# An antibody Fv against a bacterial acyl carrier protein

The binder covered a patch of short helices and loops on a bacterial acyl carrier protein, where exposed hydrophobic side chains lay among charged ones.

Target sequence: MADKLTRDTLKAHLFEVFQKHAQGKVTVTESSHITGDLGVDSLAVMEIVAELEDRYDMSFPDEELPKIRTVGDVIATLAKRLEADGRLA

Starting Fv: VH: EVQLQQSGVELVRAGSSVKMSCKASGYTYTSYRMNWVKQRPGQGLEWIGYNLVGADYITYNEKFKGKTTLTVDKSSNTAYMQLRSLTSEDSAVYFCARTNSEYLVPSLAYWGQGTTLTVSS VL: DIQMTQIPSSLSASLGDRVSISCRASQDIYKVVNWYQQKPDGTIKLLIYFASYLQSGVPSRFSGSGSGTDYSLTISNLEQEDIATYFCQQTLSSPYTFGGGTKLEIK

Predicted starting complex, target first:
């Protein structure tokens, strides 16, 4: 009840994760381009994806990964998959 | 369309320094990675580093960290690479290359024509 | 550092042939590999990104494949304009290393 997954809890978690990996003097927003704005390197991206897959017990399809551009794209993809599984409030 | 125009041929003496430029034109984002790549005659490509334009962050290949300085002038949309303490080993073609900011994993989507540097003793 | 071993270093083929160039990484790179073409005049362009995705404006006779440590670039129906040197590059982690290159000549 108090610990339900919501889009807001996903957003808060992903902001923390991407802020930790961001390069330089940037603040993470949903519109932040992961590589272009945040400078997150590809190894960090793959580690983040693996962490999210494990934490939320889900998979990102390989064909979708190259199409993700922003932090908001990751949140939306994760939320959509959790919603499809009935796991999102 | 993004185009990268590099400065012309450089002939310099050993021991001196040189600063070459890469001017970007066309549609631009506020942030992008400007990479630099070295190619010695008859040899392959070596990645030197990039400047993350917009975030004031620079990453170097450790091999080049003491040799190179990467800078950017945002008002003229021009990136610079300075090489110091030049030796014959620095004679090469140097490319600038910009990543595509749309993709989760970077690729060098836009390339300059290269600047040829010849270091004479 | 991740090493990229590219084979062969040179090859000669006939117009219309199908050729493949291999690139092996010293560790898993999770398909974070790009392929570039350098024409004889020295100009370089991106062909393939993320192992298998064709860059806009590149002819469909170019294709990429692979996973793990083993990747390949395939050129079908070779044309005269395909005379070039081809490079793979990993962009998984710094330094973003290139393969040694494959010089393609047409008989």
């Amino acid at each position: 009840m108090a610990d339900k997954l919501t889009r807001d809890t996903l957003k808060a978690h992903l902001f923390e994760v991407f802020q930790k990996h961001a390069q330089g003097k940037v603040t993470v927003t949903e519109s932040s381009h992961i590589t272009g704005d945040l400078g997150v390197d590809s190894l960090a991206v793959m580690e983040i994806v693996a962490e999210l897959e494990d934490r939320y017990d889900m998979s990102f399809p390989d064909e979708e990964l190259p199409k993700i551009r922003t932090v908001g794209d990751v949140i939306a993809t994760l939320a959509k998959r959790l919603e499809a599984d009935g796991r999102l409030a | 369309e993004v185009q990268l125009q590099q400065s012309g041929v450089e002939l310099v003496r050993a021991g001196s320094s040189v600063k070459m430029s890469c001017k970007a034109s066309g549609y631009t984002y506020t942030s992008y990675r400007m990479n630099w790549v070295k190619q010695r005659p008859g040899q392959g490509l070596e990645w030197i580093g990039y400047n993350l334009v917009g975030a004031d962050y620079i990453t170097y290949n450790e091999k080049f960290k003491g040799k190179t300085t990467l800078t950017v002038d945002k008002s003229s949309n021009t990136a610079y690479m300075q090489l110091r303490s030049l030796t014959s080993e620095d004679s090469a073609v140097y490319f600038c290359a910009r990543t595509n900011s749309e993709y989760l994993v970077p690729s060098l989507a836009y390339w300059g024509q290269g600047t040829t540097l010849t270091v004479s003793s | 550092d991740i090493q990229m071993t590219q084979i062969p270093s040179s090859l000669s083929a006939s117009l219309g042939d199908r050729v493949s160039i291999s690139c092996r990484a010293s560790q898993d790179i999770y398909k974070v590999v790009n392929w570039y073409q350098q024409k004889p005049d020295g100009t370089i362009k991106l062909l393939i990104y993320f192992a298998s995705y064709l860059q806009s404006g590149v002819p469909s006779r170019f294709s990429g494949s692979g996973s793990g440590t083993d990747y390949s670039l395939t050129i079908s129906n070779l044309e005269q304009e395909d005379i070039a040197t081809y490079f793979c590059q990993q962009t998984l982690s710094s330094p973003y290393t290139f393969g040694g290159g494959t010089k393609l000549e047409i008989k």

Numbering is sequential along each chain and follows no antibody scheme. All structures and binding effects here were computed, and none was measured.

At the start, heavy-chain CDR-H3 placed Leu104 against the target's Ile34, Val45, Leu65 and Ile68, while the light chain covered Ser42, Leu43, Met46, Asp62 and Pro66. Each trial edited the best design so far, called the incumbent.

## CDR-H3 and the flanking loops

Trial 1 put leucine in place of heavy-chain Pro106 and phenylalanine in place of light-chain Tyr53, and predicted binding moved upward. The proline had only grazed the target's Ser42. Leucine packed against Thr35 and Asp41 and hydrogen-bonded to Ser42 through its backbone, perhaps helped by the amide hydrogen that proline lacks. Phe53 kept the tyrosine's contact with the target's Pro66 and added Glu63. Both edits were carried forward, their separate contributions unknown.

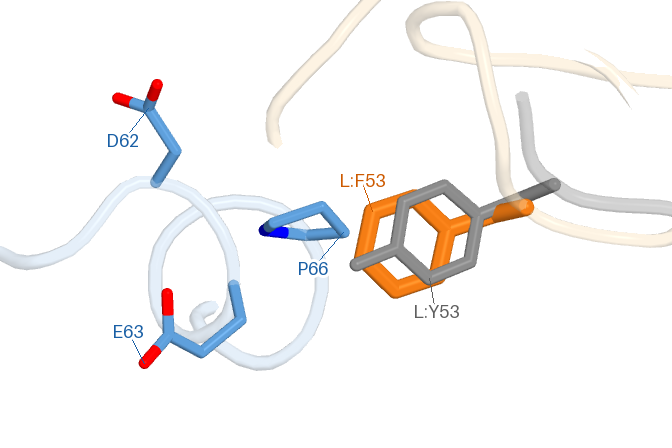
Phenylalanine (orange) in place of light-chain Tyr53 (gray), with the target's Asp62, Glu63 and Pro66 in blue. The close-ups each come from a single predicted structure, whose polar contacts are dashed; a bond that most other predictions lack is treated as absent in the text.

Relative to the incumbent, trial 2, with threonine in place of heavy-chain Ser101 and methionine in place of heavy-chain Leu106, was predicted to disfavor complex formation. Thr101 rested against the target's Gly36 but lost the serine's hydrogen bonds to the Thr35–Gly36 stretch. Met106 kept the bond to Ser42 without packing against Thr35 or Asp41. Either loss could have mattered, and neither edit was kept.

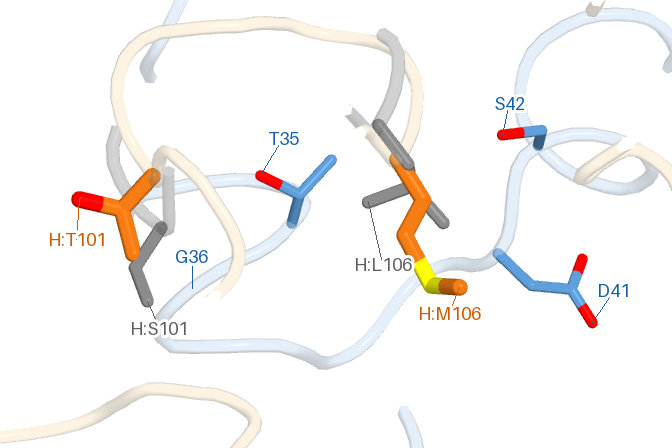
Threonine in place of heavy-chain Ser101 and methionine in place of heavy-chain Leu106, with target Thr35, Gly36, Asp41 and Ser42.

With lysine in place of Arg33, threonine in place of Glu102 and glutamine in place of Leu106, all heavy-chain edits, modelled binding suffered badly in trial 3. Arg33 in CDR-H1 had hydrogen-bonded to the target backbone at Thr35 and Gly39, Glu102 had touched His33, and Leu106 had lain against Thr35 and Asp41. The variant could not be placed reliably on the target, so its contacts offered no explanation. It was discarded.

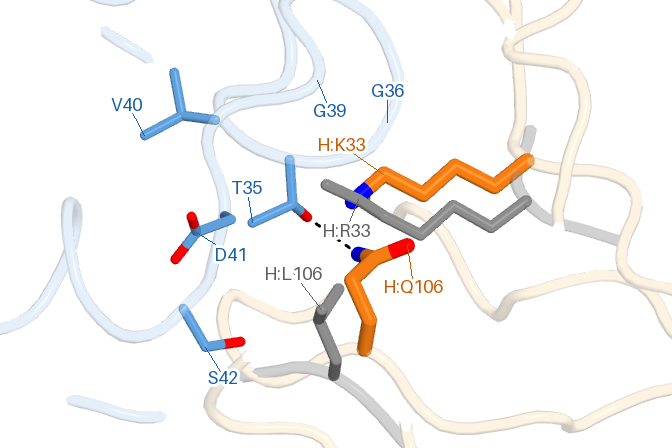
Lysine in place of heavy-chain Arg33 and glutamine in place of heavy-chain Leu106, with target Thr35, Gly36 and Gly39 through Ser42.

## The Asp62–Pro66 helix and neighboring surfaces

Once trial 4 put lysine in place of light-chain Ser52, the predicted interaction was strengthened. This CDR-L2 serine had made no lasting contact, whereas the lysine formed a salt bridge with the target's Glu63. Nearby, light-chain Phe50 gained contact with Asp62, although CDR-H3 lost contacts with His33 and Arg69. A long, positive side chain plausibly suited this acidic edge, and the lysine was retained.

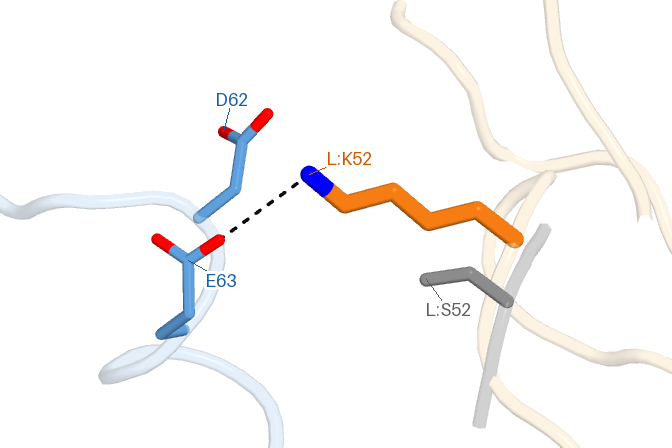
Lysine in place of light-chain Ser52, with target Asp62 and Glu63.

Trial 5 combined phenylalanine in place of heavy-chain Tyr103, isoleucine in place of heavy-chain Leu104 and lysine in place of light-chain Tyr30, and computed binding rose. Phe103 kept a backbone hydrogen bond to the target's Thr35 and added packing against Pro66. Ile104 filled the same hydrophobic patch as leucine, though without the backbone bond to Ile68. Lys30 in CDR-L1 lay against Met46, which tyrosine had only brushed, and heavy-chain Glu102 regained Arg69. Broader packing may have explained the gain, and all three edits stayed.

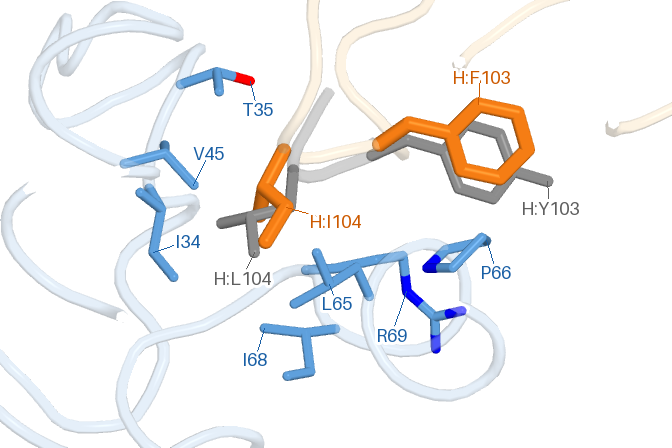
Isoleucine in place of heavy-chain Leu104 and phenylalanine in place of heavy-chain Tyr103, with target Ile34, Thr35, Val45, Leu65, Pro66, Ile68 and Arg69.

In trial 6, glutamine in place of heavy-chain Arg33, aspartate in place of heavy-chain Glu102 and tyrosine in place of light-chain Phe53 appeared to disfavor the modelled complex. Gln33 bonded to the target backbone at Thr35 but no longer at Gly39. Asp102 lost the salt bridge to Arg69, and Tyr53 lost Glu63. The pose also shifted, bringing CDR-H2 against the target and parting heavy-chain Ile104 from Ile34. No single cause could be isolated, and the incumbent stood.

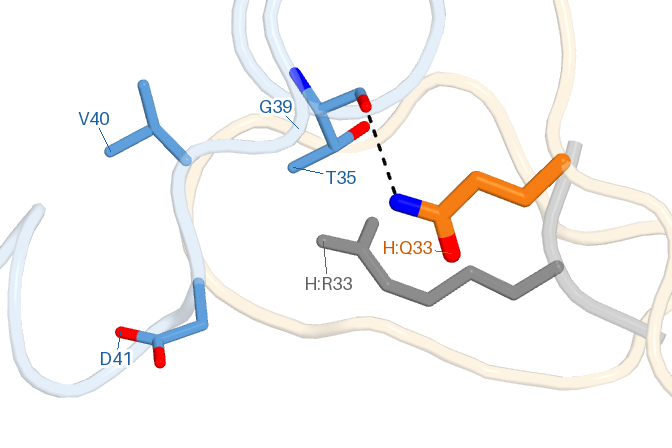
Glutamine in place of heavy-chain Arg33, with target Thr35, Gly39, Val40 and Asp41.

Trial 7 tried isoleucine in place of heavy-chain Phe103, serine in place of heavy-chain Leu106 and tyrosine in place of light-chain Phe50, and expected binding suffered. Both heavy-chain positions kept their backbone hydrogen bonds, but Ile103 lost the target's Pro66 and Ser106 lost Thr35 and Asp41. Tyr50 kept Leu65 and traded Asp62 for Met46 and Pro66. The smaller CDR-H3 side chains may have left gaps. These edits were dropped.

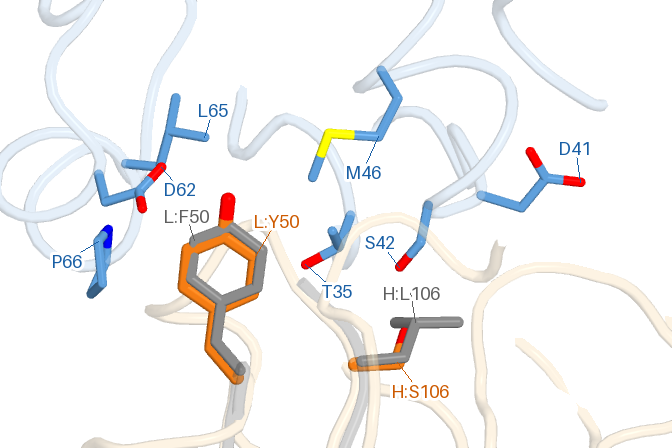
Tyrosine in place of light-chain Phe50 and serine in place of heavy-chain Leu106, with target Thr35, Asp41, Ser42, Met46, Asp62, Leu65 and Pro66.

## The Ser42–Met46 helix and the CDR-H2 rim

Once trial 8 placed leucine at two heavy-chain positions, in place of Ala55 and Val105, the computed interaction grew stronger. Valine had scarcely reached the target's Ser42, while the longer leucine packed against Ser42, Val45 and Met46. Leu55 in CDR-H2 skimmed Val26 and Gly36 through Gly39, where alanine had made no steady contact. Light-chain Leu92 also gained Met46. Fuller coverage of this helix may have outweighed losses elsewhere, including heavy-chain Phe103's bond to Thr35. Both leucines were carried forward.

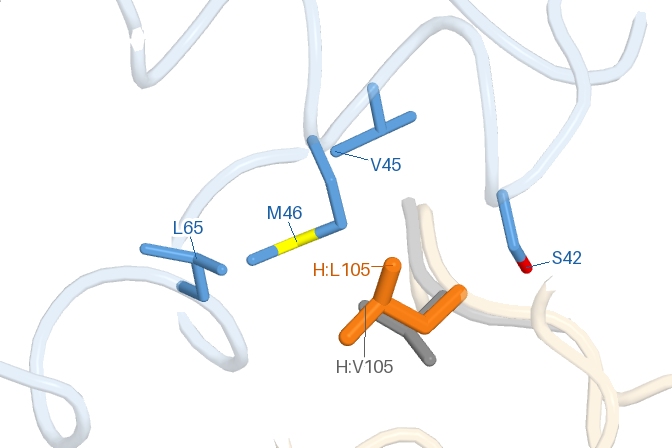
Leucine in place of heavy-chain Val105, with target Ser42, Val45, Met46 and Leu65.

Trial 9 introduced threonine in place of heavy-chain Leu55 and arginine in place of light-chain Ser93, and predicted binding moved downward. Thr55 only grazed the target's Gln23 and Val26, leaving the Gly36–Gly39 stretch, and heavy-chain Arg33 lost its bond to Thr35. Arg93 in CDR-L3 gained a contact with Leu43, a hydrophobic residue that offered its charge no partner. Neither edit was adopted.

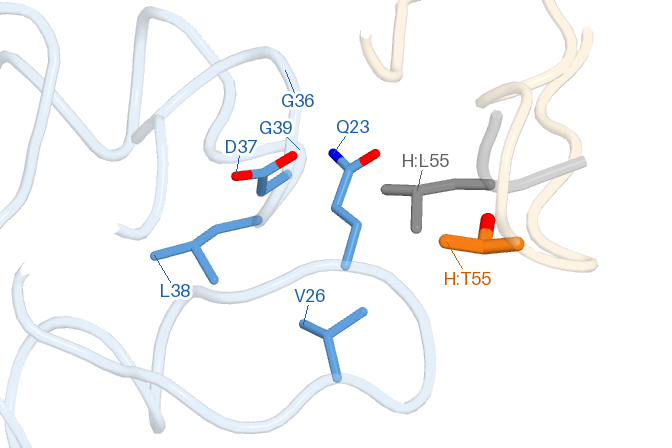
Threonine in place of heavy-chain Leu55, with target Gln23, Val26 and Gly36 through Gly39.

## Around the target's Arg69

Relative to the incumbent, the heavy-chain edits of trial 10, proline in place of Thr99, aspartate in place of Glu102 and asparagine in place of Ser107, left predicted complex formation about the same. Positions 99 and 107 had no steady target contact before or after. Asp102 kept the packing and salt bridge with the target's Arg69, so aspartate could reach it here, unlike in trial 6. The incumbent remained.

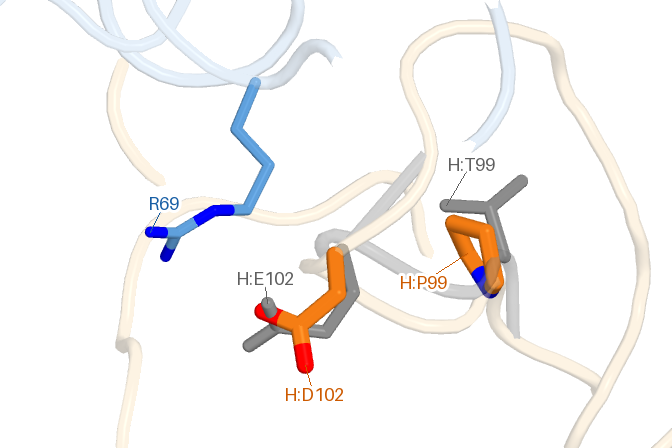
Aspartate in place of heavy-chain Glu102 and proline in place of heavy-chain Thr99, with target Arg69.

With threonine in place of heavy-chain Leu55, asparagine in place of heavy-chain Glu102 and arginine in place of light-chain Lys31, modelled binding suffered severely in trial 11. Neutral Asn102 could hydrogen-bond to the target's Arg69 but could not form the salt bridge. Thr55 made no lasting contact, and heavy-chain Ile104 lost Ile34. Arg31 preserved the lysine's salt bridge to Asp62. The lost charge pair was a plausible contributor, and the set was rejected.

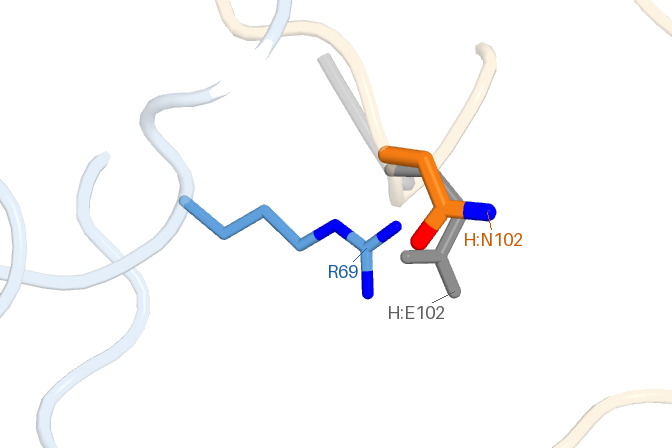
Asparagine in place of heavy-chain Glu102, with target Arg69.

Once trial 12 put glutamine in place of heavy-chain Glu102 and methionine in place of light-chain Phe53, the predicted interaction was undermined. Glutamine matched glutamate in size and still lay against the target's Arg69, but without a salt bridge. Met53 kept Pro66 while losing the ring's contacts with Asp62 and Glu63. Either the missing charge or the missing flat surface could have been responsible, and neither edit was kept.

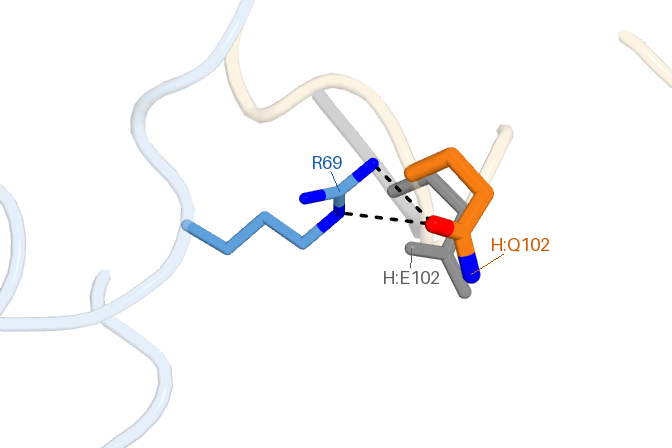
Glutamine in place of heavy-chain Glu102, with target Arg69.

## CDR-L3 and peripheral heavy-chain positions

Trial 13 made a single edit, arginine in place of light-chain Leu92, and computed binding fell sharply. The backbone hydrogen bond with the target's Leu43 survived, but side-chain packing against Leu43 and Met46 disappeared, and light-chain Lys30 also lost Met46. This hydrophobic face probably accommodated the charged group poorly. Leucine stayed.

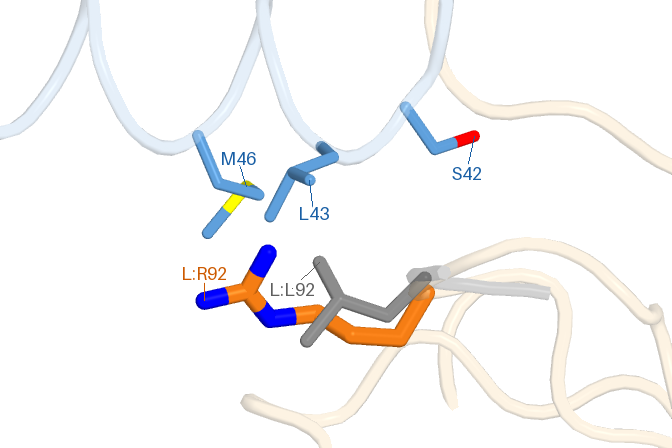
Arginine in place of light-chain Leu92, with target Ser42, Leu43 and Met46.

In trial 14, proline in place of heavy-chain Ser101 and asparagine in place of heavy-chain Ser107 seemed to leave the modelled complex essentially unaffected. Ser101 by then only brushed the target's Thr35, and proline lightly touched Thr35 and His33. Position 107 again made no steady contact. Little was apparently at stake, and the incumbent was unchanged.

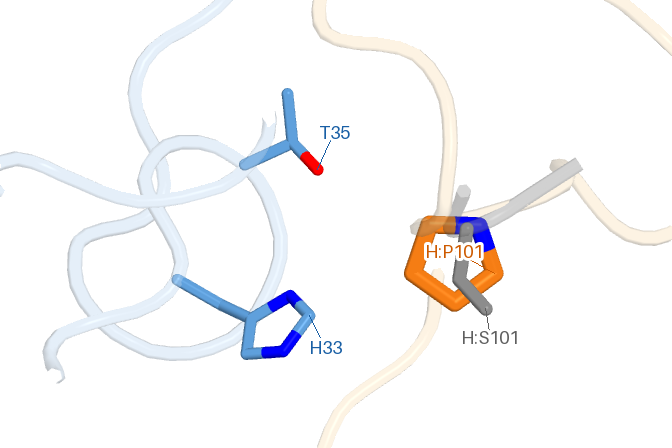
Proline in place of heavy-chain Ser101, with target His33 and Thr35.

With glycine in place of heavy-chain Leu55 and phenylalanine in place of light-chain Leu92, predicted binding suffered greatly in trial 15. Gly55 lost the leucine's glancing contacts, while Phe92 kept both the backbone bond to the target's Leu43 and the packing against Leu43 and Met46. The contacts did not explain so large a fall. A looser CDR-H2 or a poorly fitting ring were possibilities, and both edits were discarded.

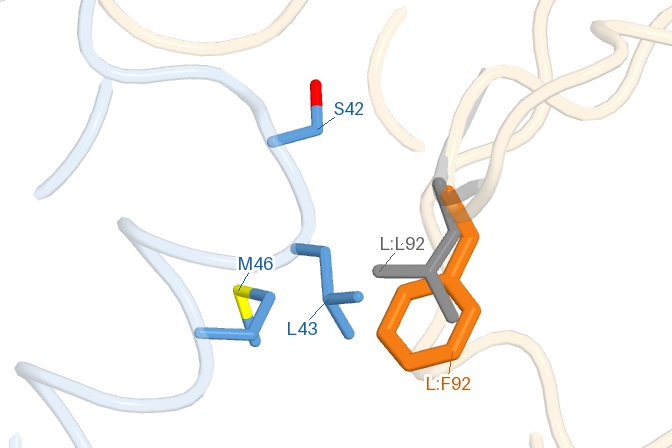
Phenylalanine in place of light-chain Leu92, with target Ser42, Leu43 and Met46.

## What the target wants from a binder

The best design overall came from trial 8 and included the edits of trials 1, 4 and 5. It was predicted to bind far better than the start, with a confidently modelled interface.

Final Fv: VH: EVQLQQSGVELVRAGSSVKMSCKASGYTYTSYRMNWVKQRPGQGLEWIGYNLVGLDYITYNEKFKGKTTLTVDKSSNTAYMQLRSLTSEDSAVYFCARTNSEFILLSLAYWGQGTTLTVSS VL: DIQMTQIPSSLSASLGDRVSISCRASQDIKKVVNWYQQKPDGTIKLLIYFAKFLQSGVPSRFSGSGSGTDYSLTISNLEQEDIATYFCQQTLSSPYTFGGGTKLEIK

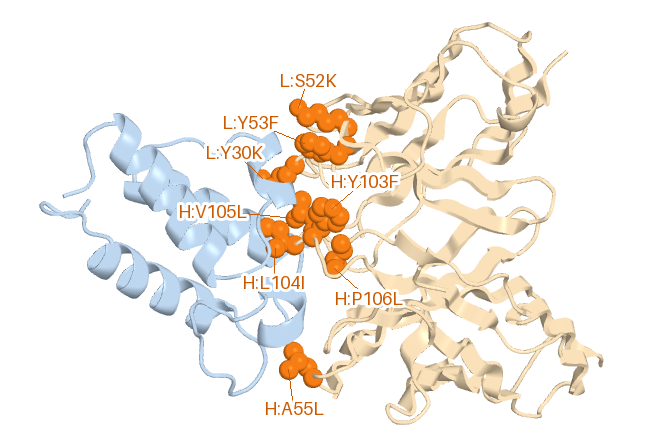
The final complex, with the target pale blue, the binder pale orange and side chains that differ from the start as orange spheres.

The predictions favored a hydrophobic center: heavy-chain Ile104 against the target's Ile34, Val45 and Ile68, heavy-chain Leu105 against Val45 and Met46, and light-chain Leu92 against Leu43 and Met46. Phenylalanines at heavy-chain 103 and light-chain 50 and 53 covered the Asp62–Pro66 helix.

Around that center, they favored complementary charges: light-chain Lys31 for the target's Asp62, light-chain Lys52 for Glu63, and an acidic heavy-chain residue 102 for Arg69. Heavy-chain Arg33 held the target backbone at Thr35, Gly39 and Val40, while the backbones of heavy-chain Leu106 and light-chain Thr91 bonded to Ser42.

The clearest predicted liability was arginine at light-chain 92. Designs that neutralized heavy-chain Glu102, shrank heavy-chain Leu55, or replaced heavy-chain Arg33, heavy-chain Leu106 or light-chain Phe53 also fared worse in the predictions, though always alongside other edits.